The target is a DUF2218 domain-containing protein from Vibrio.

Target sequence: MIKLWANVETAKAEKYQTVMTRHFQRKVEVIWNENEACVYFPTGIGYLTVTDNLLQIRCESETEEKLKIVQSVLESHFHQFTHRENLALEWHTLK

Starting nanobody, numbered sequentially along the chain: QVQLVESGGGLVQAGGSLRLSCAASGFTISDFFMYWYRQAPGKEREWVAAIGEDDDDTEYADSVKGRFTISRDNAKNTVYLQMNSLKPEDTAVYYCYVYYLGKYWGQGTQVTVSA

In silico complex, binder last:
Amino acid sequence: MIKLWANVETAKAEKYQTVMTRHFQRKVEVIWNENEACVYFPTGIGYLTVTDNLLQIRCESETEEKLKIVQSVLESHFHQFTHRENLALEWHTLK
Amino acid sequence: QVQLVESGGGLVQAGGSLRLSCAASGFTISDFFMYWYRQAPGKEREWVAAIGEDDDDTEYADSVKGRFTISRDNAKNTVYLQMNSLKPEDTAVYYCYVYYLGKYWGQGTQVTVSA
């Protein structure tokens, strides 16, 4: 598995997690574990974790090609649901 | 490489209709929000419409609600904007937009609505 993560600070972290998760749940399986939503895309797994005012977005997949797809879907939807705050994601590789 | 190419703009009389197309390449639009923006002379670029993965997952600016319809054809990798009951204030360059690990804009297509 190849893994990426990004953190963003916002007072609306929980709201954004909820809105994104509800959106994805319309099409794919979502499993909650306390403060983390696990989203099972056809191309890999996304994770949305909230702690206080911190939203952590992680993704993993079998290949770099599939990972780029999962990353792109997560970031596109983050962009849509947070555009009023003008937030940005900086992605990092998880070793 | 992500590219967006708009077409279908032109000159039309008030009350008329136009249909814009945005052909996408370098990615598959099916899993992404797609957008139309417009920019009138001397004004800032403004959002017009958005469409999500599903055809009924649409949003519109108040100024175009009931007149404009955004749609998608995933088989052609293309997004459309049907513009009806056009008004002179709809005159602008219309841009297709996507966020795909960054912001991507088309070159735009001119729509001119004469009185």

All structures and binding outcomes here are computational estimates, and none has been measured.

If the nanobody carries p.Phe32Tyr, is its binding predicted to get stronger? No, it is predicted to weaken, so the starting design remains the reference. Phe32, in CDR1, rests against the target's helical residues Ser72, Val73 and Ser76. Tyrosine keeps these contacts and adds a hydrogen bond to Ser72, so the contacts do not explain the loss.

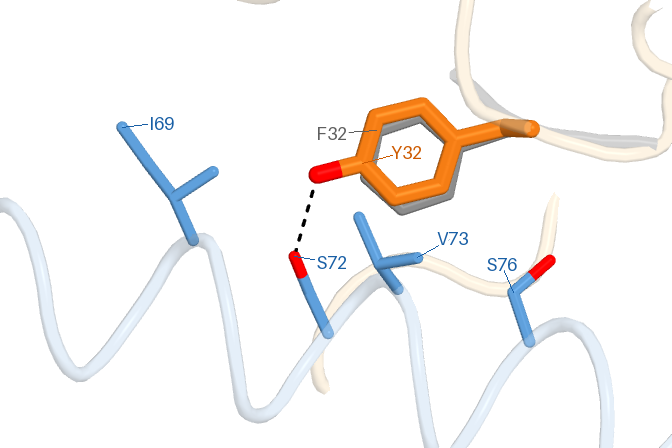
Binder p.Phe32Tyr beside target Ser72, Val73 and Ser76, with the old side chain gray, the new one orange and target residues blue. The close-ups each come from a single predicted structure, whose polar contacts are dashed; only those that persist from model to model count as bonds in the text.

Is predicted binding preserved with p.Asp31Trp, p.Phe32Tyr, p.Asp54Ala and p.Tyr100Met? It is preserved and improved, and this variant becomes the reference. Where Asp31 only grazes the target, tryptophan spreads across its Lys27, Val28, Phe41, Pro42 and Val73. Burying this largely nonpolar patch may outweigh the loss of Asp54's salt bridge to target Lys27, though no mutation can be credited alone. Tyr32 again bonds to target Ser72, which Met100 touches as Tyr100 did.

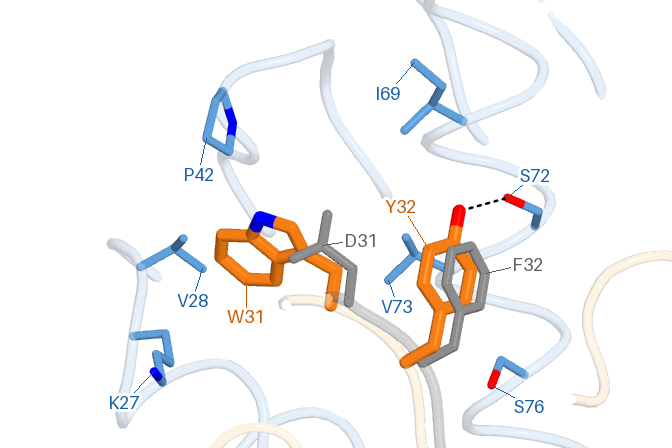
Binder p.Phe32Tyr and p.Asp31Trp with target Lys27, Val28, Pro42, Ser72 and Val73.

Is the target expected to be bound less tightly after p.Glu53Asp? No, more tightly in the model, and the mutation joins the reference. Both acids at this CDR2 position hydrogen-bond to target His23 and His77, but aspartate adds a salt bridge and a backbone hydrogen bond with Lys27. The shorter side chain seems to place its charge where it can serve all three partners.

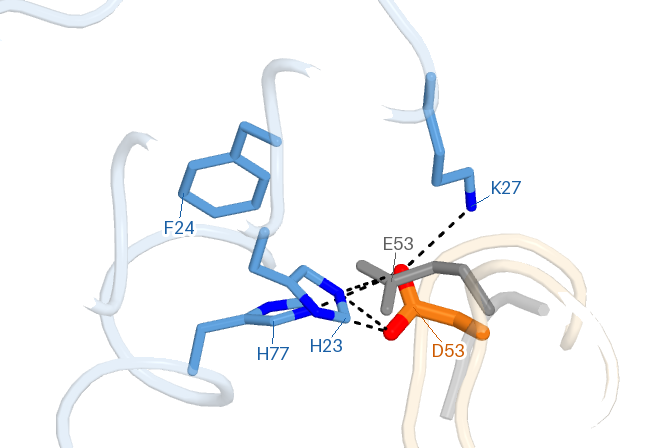
Binder p.Glu53Asp among target His23, Lys27 and His77.

Would ordering p.Phe33Tyr, p.Tyr35Leu, p.Tyr99Trp and p.Leu101Trp together give a better predicted binder? No, a much worse one, and the reference stands. In the reference, Phe33 sits among target His23, His77, Gln80 and Phe81, Tyr35 bonds to Gln80, and CDR3 residues Tyr99 and Leu101 lie along the helix bearing Glu75. Enlarging three of them may crowd the interface, but the variant has no reliable modelled placement to confirm this.

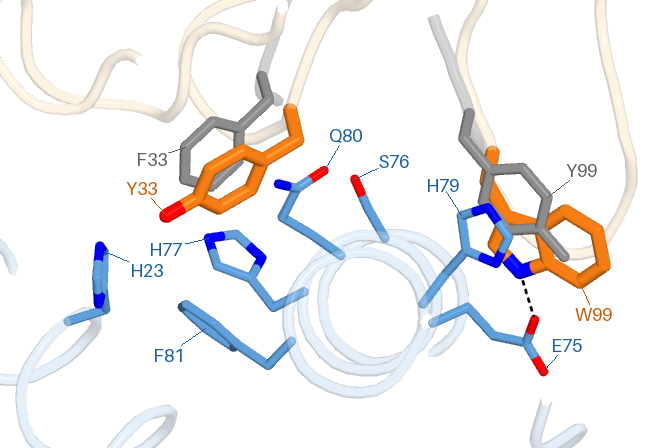
Binder p.Phe33Tyr and p.Tyr99Trp with target His23, Glu75, His79, Gln80 and Phe81.

With p.Ala54His, p.Asp55His, p.Tyr99Asn and p.Met100Asn, is predicted binding stronger or weaker? Much weaker, so the reference is kept. His54 touches target Arg26 and Lys27 as alanine does, while His55 gives up the salt bridge to Arg26, which binder Asp56 takes over. Asn99 loses the bond to target Glu75 and only brushes His79, a loss that Asn100's new hydrogen bond to Ser72 apparently cannot offset.

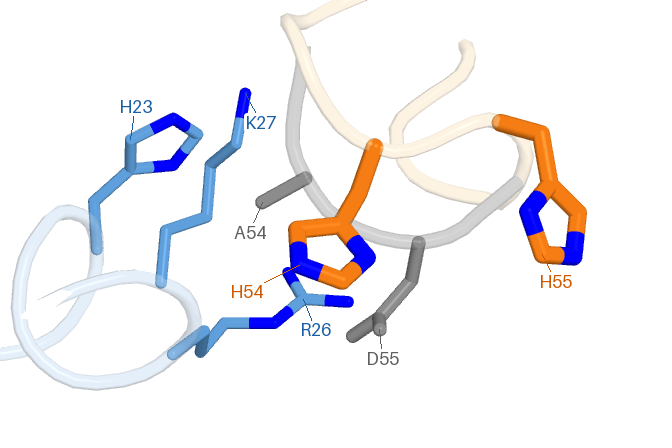
Binder p.Ala54His and p.Asp55His near target Arg26 and Lys27.

If the binder carries p.Ser30Lys, p.Tyr32Phe and p.Phe33Ile, does modelled binding strengthen? No, it weakens sharply, and none is adopted. The complex cannot be modelled with confidence. The mutations put a positive charge near target Lys27, remove the hydroxyl that bonds to Ser72 and take the ring away from His23 and His77, any of which could contribute.

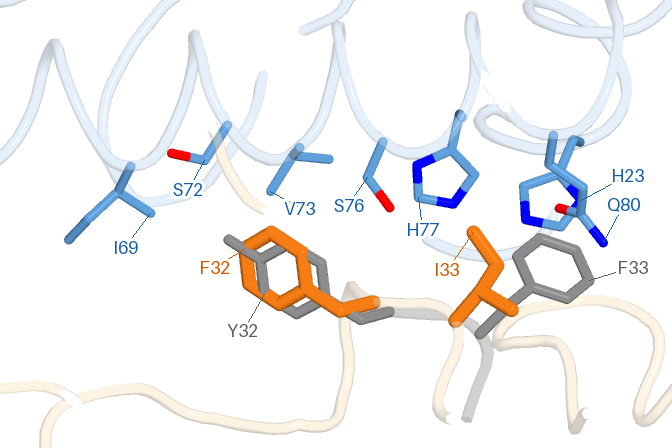
Binder p.Tyr32Phe and p.Phe33Ile with target His23, Ser72, His77 and Gln80.

Is computed binding preserved with p.Ser30Glu, p.Asp55Gly and p.Gly102Glu? Yes, and it improves, making this the new reference. Glu30 keeps serine's backbone hydrogen bond to target Lys27, and binder Asp56 replaces Asp55 as a partner for target Arg26. Neither Gly55 nor Glu102 makes a lasting contact. Extra negative charge may suit the target's basic residues, but the contacts offer no clear explanation.

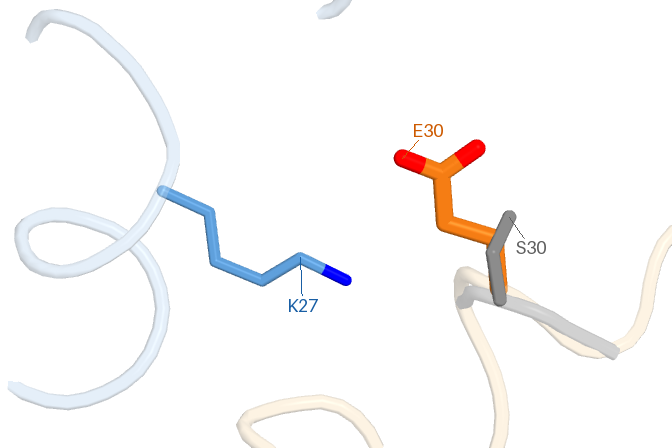
Binder p.Ser30Glu next to target Lys27.

Is the predicted hold on the target looser after p.Glu30Tyr, p.Tyr35Ile and p.Leu101Phe? Yes, far looser, and the reference stays. Tyr30 keeps the backbone bond to target Lys27, and Phe101 meets the same target residues as leucine. Ile35, however, cannot hydrogen-bond to target Gln80, and binder Asp57 loses its salt bridge to Arg26. These polar losses are plausible causes.

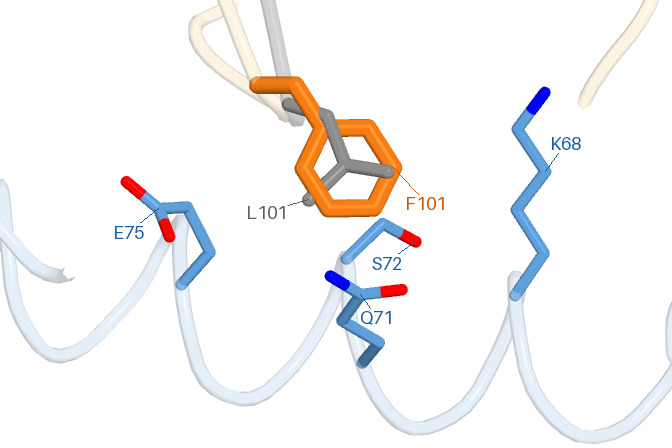
Binder p.Leu101Phe against target Lys68, Gln71, Ser72 and Glu75.

Would p.Phe33Tyr, p.Asp53Glu, p.Asp56Glu and p.Tyr99Trp give a better binder in the model? No, a predicted worse one, so they are dropped. Tyr33 keeps phenylalanine's contacts, but Glu53 lets go of target Lys27, Glu56 loses the bridge to Arg26, and Trp99 no longer bonds to Glu75. Even substitutions that preserve charge or aromatic character can break interactions that depend on reach.

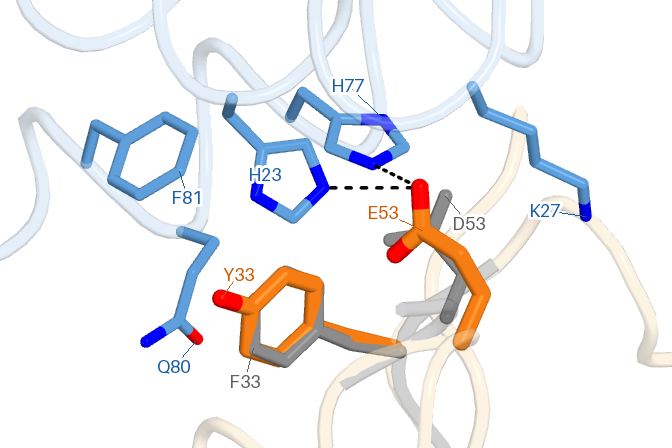
Binder p.Phe33Tyr and p.Asp53Glu with target His23, Lys27, His77 and Phe81.

For p.Phe33Ile alone, is the prediction stronger or weaker binding? Much weaker, and Phe33 stays. Isoleucine retains contact with target Gln80 but loses His23, His77 and Phe81, and the bridge from binder Asp57 to target Arg26 also disappears. A smaller, branched side chain apparently cannot replace a flat ring among these aromatic neighbors.

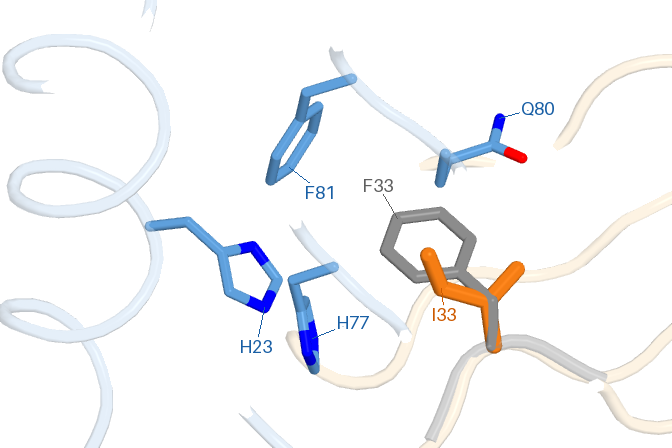
Binder p.Phe33Ile with target His23, His77, Gln80 and Phe81.

If the binder carries p.Gly52Tyr, is binding expected to get stronger? No, it is expected to stay about the same, and the reference keeps glycine. Gly52 has no consistent target contact, and tyrosine only skims target His23. Binder Ala54 gains contact with target Arg26 and Lys27 while Asp56 loses its salt bridge, so small gains and losses may cancel.

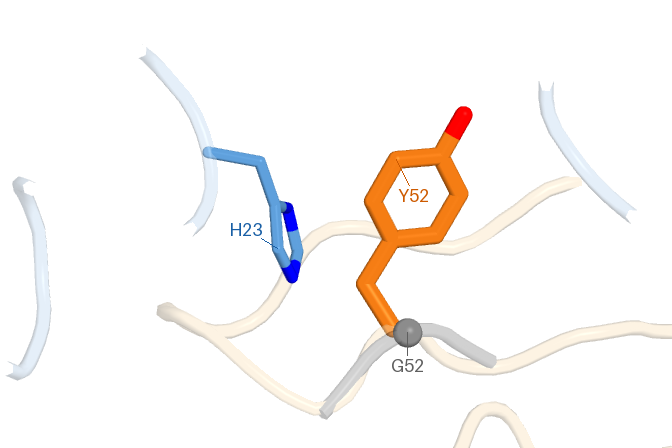
Binder p.Gly52Tyr near target His23.

Is predicted binding preserved with p.Tyr32Asn, p.Phe33Tyr and p.Asp56Leu? No, it is greatly reduced, leaving the reference unchanged. Asn32 loses the hydrogen bond to target Ser72 and the ring's contact with Val73. Tyr33 no longer meets target Phe81, and uncharged Leu56 leaves Arg26. The damage may be shared among all three sites.

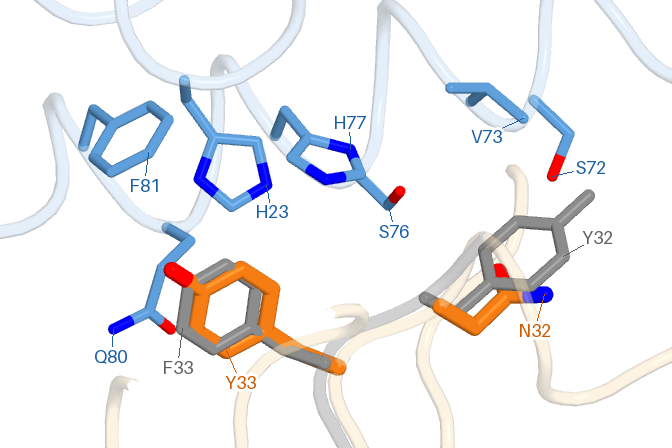
Binder p.Phe33Tyr and p.Tyr32Asn with target His23, Ser72, Val73, Ser76 and Phe81.

Is the target bound less tightly in the model after p.Asp53Leu, p.Asp56Leu and p.Tyr99Thr? Yes, far less tightly by prediction, so none is kept. Leu53 nestles against target His23, Phe24, Lys27 and His77 but cannot reproduce aspartate's side-chain bonds. Leu56 forfeits the bridge to target Arg26, and Thr99 falls short of Glu75. New nonpolar contact seems a poor exchange, even with binder Glu30 now bridging to target Lys27.

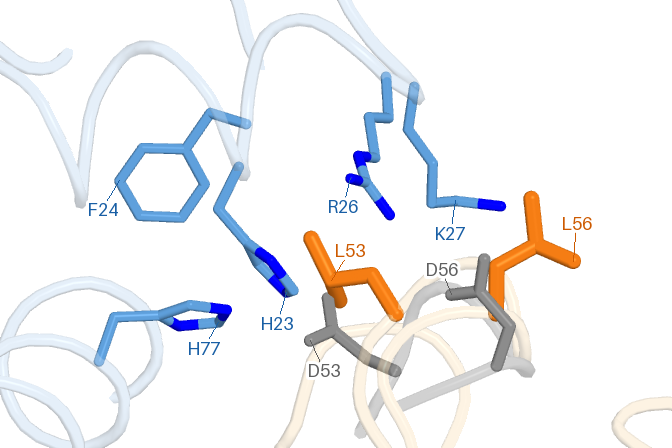
Binder p.Asp53Leu and p.Asp56Leu with target His23, Phe24, Arg26, Lys27 and His77.

Would ordering p.Tyr35Arg, p.Asp57Pro, p.Tyr99Leu and p.Met100Leu give a better predicted binder? No, a far worse one, and the reference holds. Arg35 still bonds to target Gln80, and position 100 remains at the margin. The likelier costs are Pro57, which loses the salt bridge to target Arg26 and may reshape CDR2, and Leu99, which keeps His79 but loses Glu75.

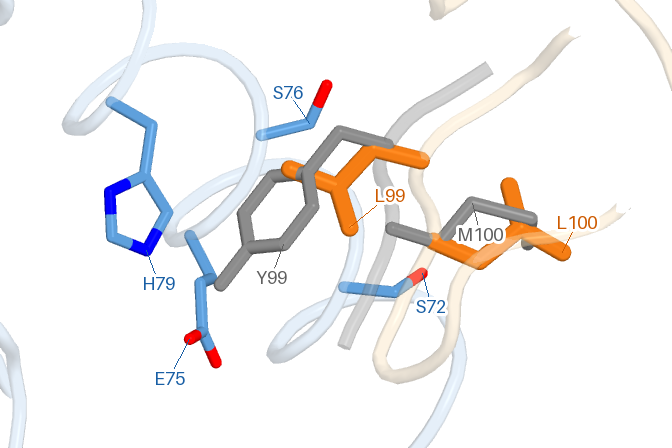
Binder p.Tyr99Leu and p.Met100Leu with target Ser72, Glu75, Ser76 and His79.

With p.Tyr32Arg, p.Tyr35Gly and p.Asp57Glu, is computed binding stronger or weaker? Much weaker, so these are set aside. Arg32 hydrogen-bonds to target Ser72 but lacks the ring's snug contact with Val73 and Ser76. Gly35 loses target Gln80, and Glu57 loses Arg26. Binder Phe33 also parts from target His23 and Phe81, suggesting that the disturbance spreads beyond the mutated sites.

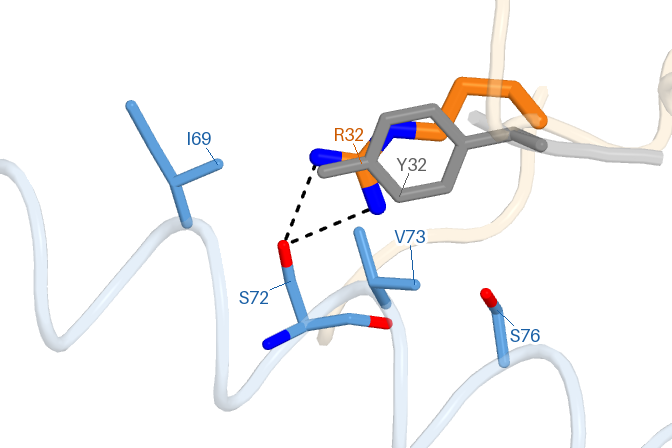
Binder p.Tyr32Arg beside target Ser72, Val73 and Ser76.

If the binder carries p.Phe33Tyr, p.Tyr35Asp, p.Tyr99Gly and p.Leu101Phe, does predicted binding strengthen? No, it falls steeply, and the reference is retained. No dependable bound structure emerges. Removing both tyrosines that bond to target Gln80 and Glu75 could be responsible, but the individual effects cannot be separated.

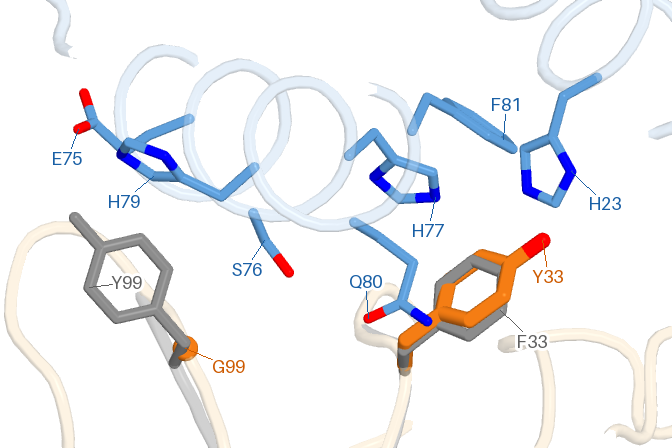
Binder p.Phe33Tyr and p.Tyr99Gly with target His23, Glu75, His79, Gln80 and Phe81.

Is modelled binding preserved in the p.Tyr99Phe variant? No, it is reduced, and Tyr99 stays. Phenylalanine still lies against target Glu75 and His79 and keeps the backbone bond to Ser76. Only the hydrogen bond to Glu75 goes, which suggests that the hydroxyl itself matters.

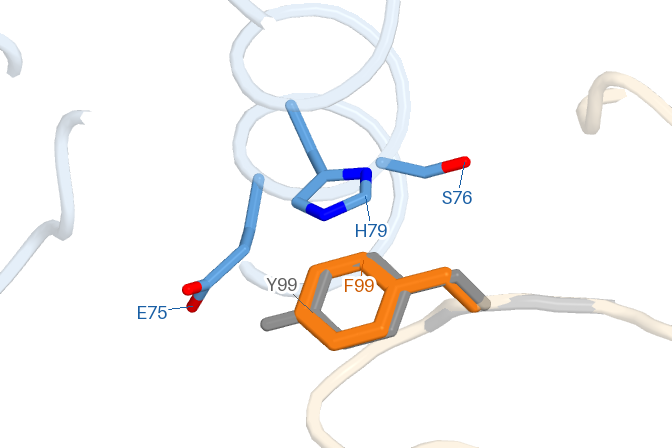
Binder p.Tyr99Phe with target Glu75, Ser76 and His79.

Is the target expected to be bound less tightly after p.Tyr32Phe, p.Phe33Ser and p.Tyr99Phe? Yes, much less tightly in the prediction, and the reference remains. The binder's position is too uncertain to read contacts from. Still, the outcome fits the single mutations, since losing either the Phe33 ring or the Tyr99 hydroxyl is unfavorable alone.

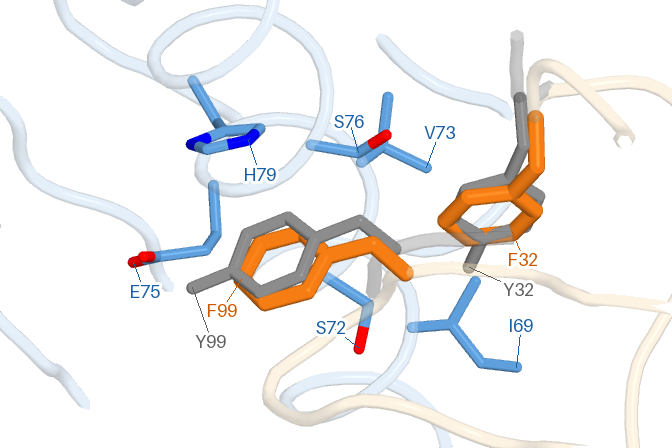
Binder p.Tyr32Phe and p.Tyr99Phe with target Ser72, Glu75, Ser76 and His79.

Would p.Trp31Ile, p.Asp53Tyr, p.Asp56Gln and p.Met100Gln give a better predicted binder? No, a much worse one, which is not adopted. The model finds no trustworthy arrangement. Shrinking the side chain over the target's nonpolar patch while removing acids that pair with its Lys27 and Arg26 is a plausible cause.

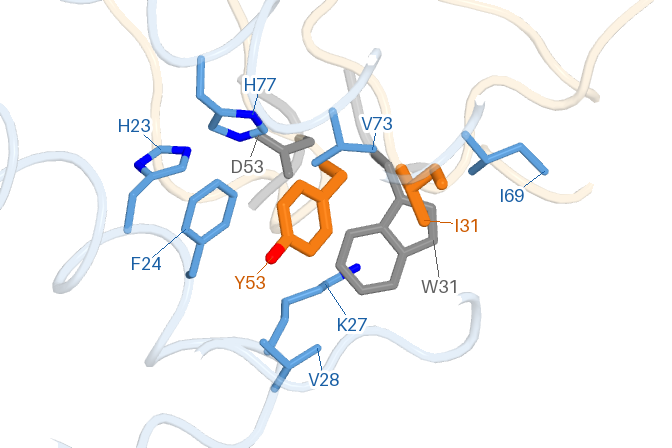
Binder p.Trp31Ile and p.Asp53Tyr with target His23, Lys27, Val28, Val73 and His77.

The best design is therefore the standing reference, carrying p.Ser30Glu, p.Asp31Trp, p.Phe32Tyr, p.Glu53Asp, p.Asp54Ala, p.Asp55Gly, p.Tyr100Met and p.Gly102Glu. It has a confidently modelled interface and is predicted to bind far better than the starting nanobody.

Final sequence: QVQLVESGGGLVQAGGSLRLSCAASGFTIEWYFMYWYRQAPGKEREWVAAIGDAGDDTEYADSVKGRFTISRDNAKNTVYLQMNSLKPEDTAVYYCYVYMLEKYWGQGTQVTVSA

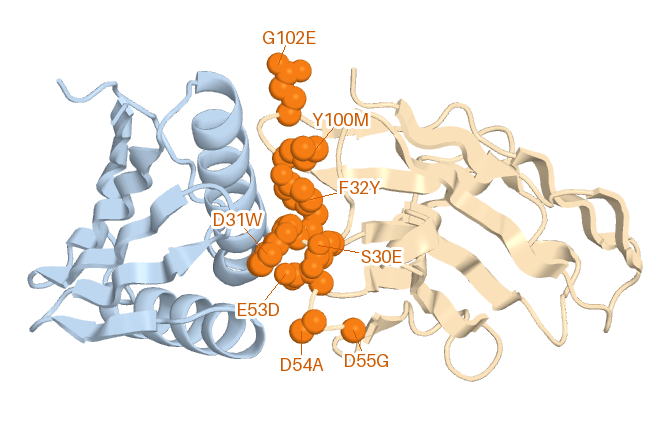
The final complex, with the target pale blue, the binder pale orange and side chains that differ from the start as orange spheres.

Against this target, the predictions favor an aromatic CDR1, with Trp31 over the target's Val28, Phe41 and Pro42, a ring at binder position 32 against its Ser72 and Val73, and Phe33 among its His23, His77 and Phe81. In CDR2 they favor short acids, with Asp53 linking target His23, Lys27 and His77, and Asp56 and Asp57 facing Arg26. Binder Tyr35 and Tyr99 supply hydrogen bonds to target Gln80 and Glu75, while Leu101 covers Lys68, Gln71 and Ser72.

Single mutations give the firmest evidence, and they support Phe33, Asp53 and Tyr99; the other preferences rest on combined changes. The predictions argue against removing the ring at binder position 33, lengthening or neutralizing Asp53, and dropping the hydroxyl of Tyr99. They also caution against counting on any added hydrogen bond, since p.Phe32Tyr gains one yet fares worse on its own.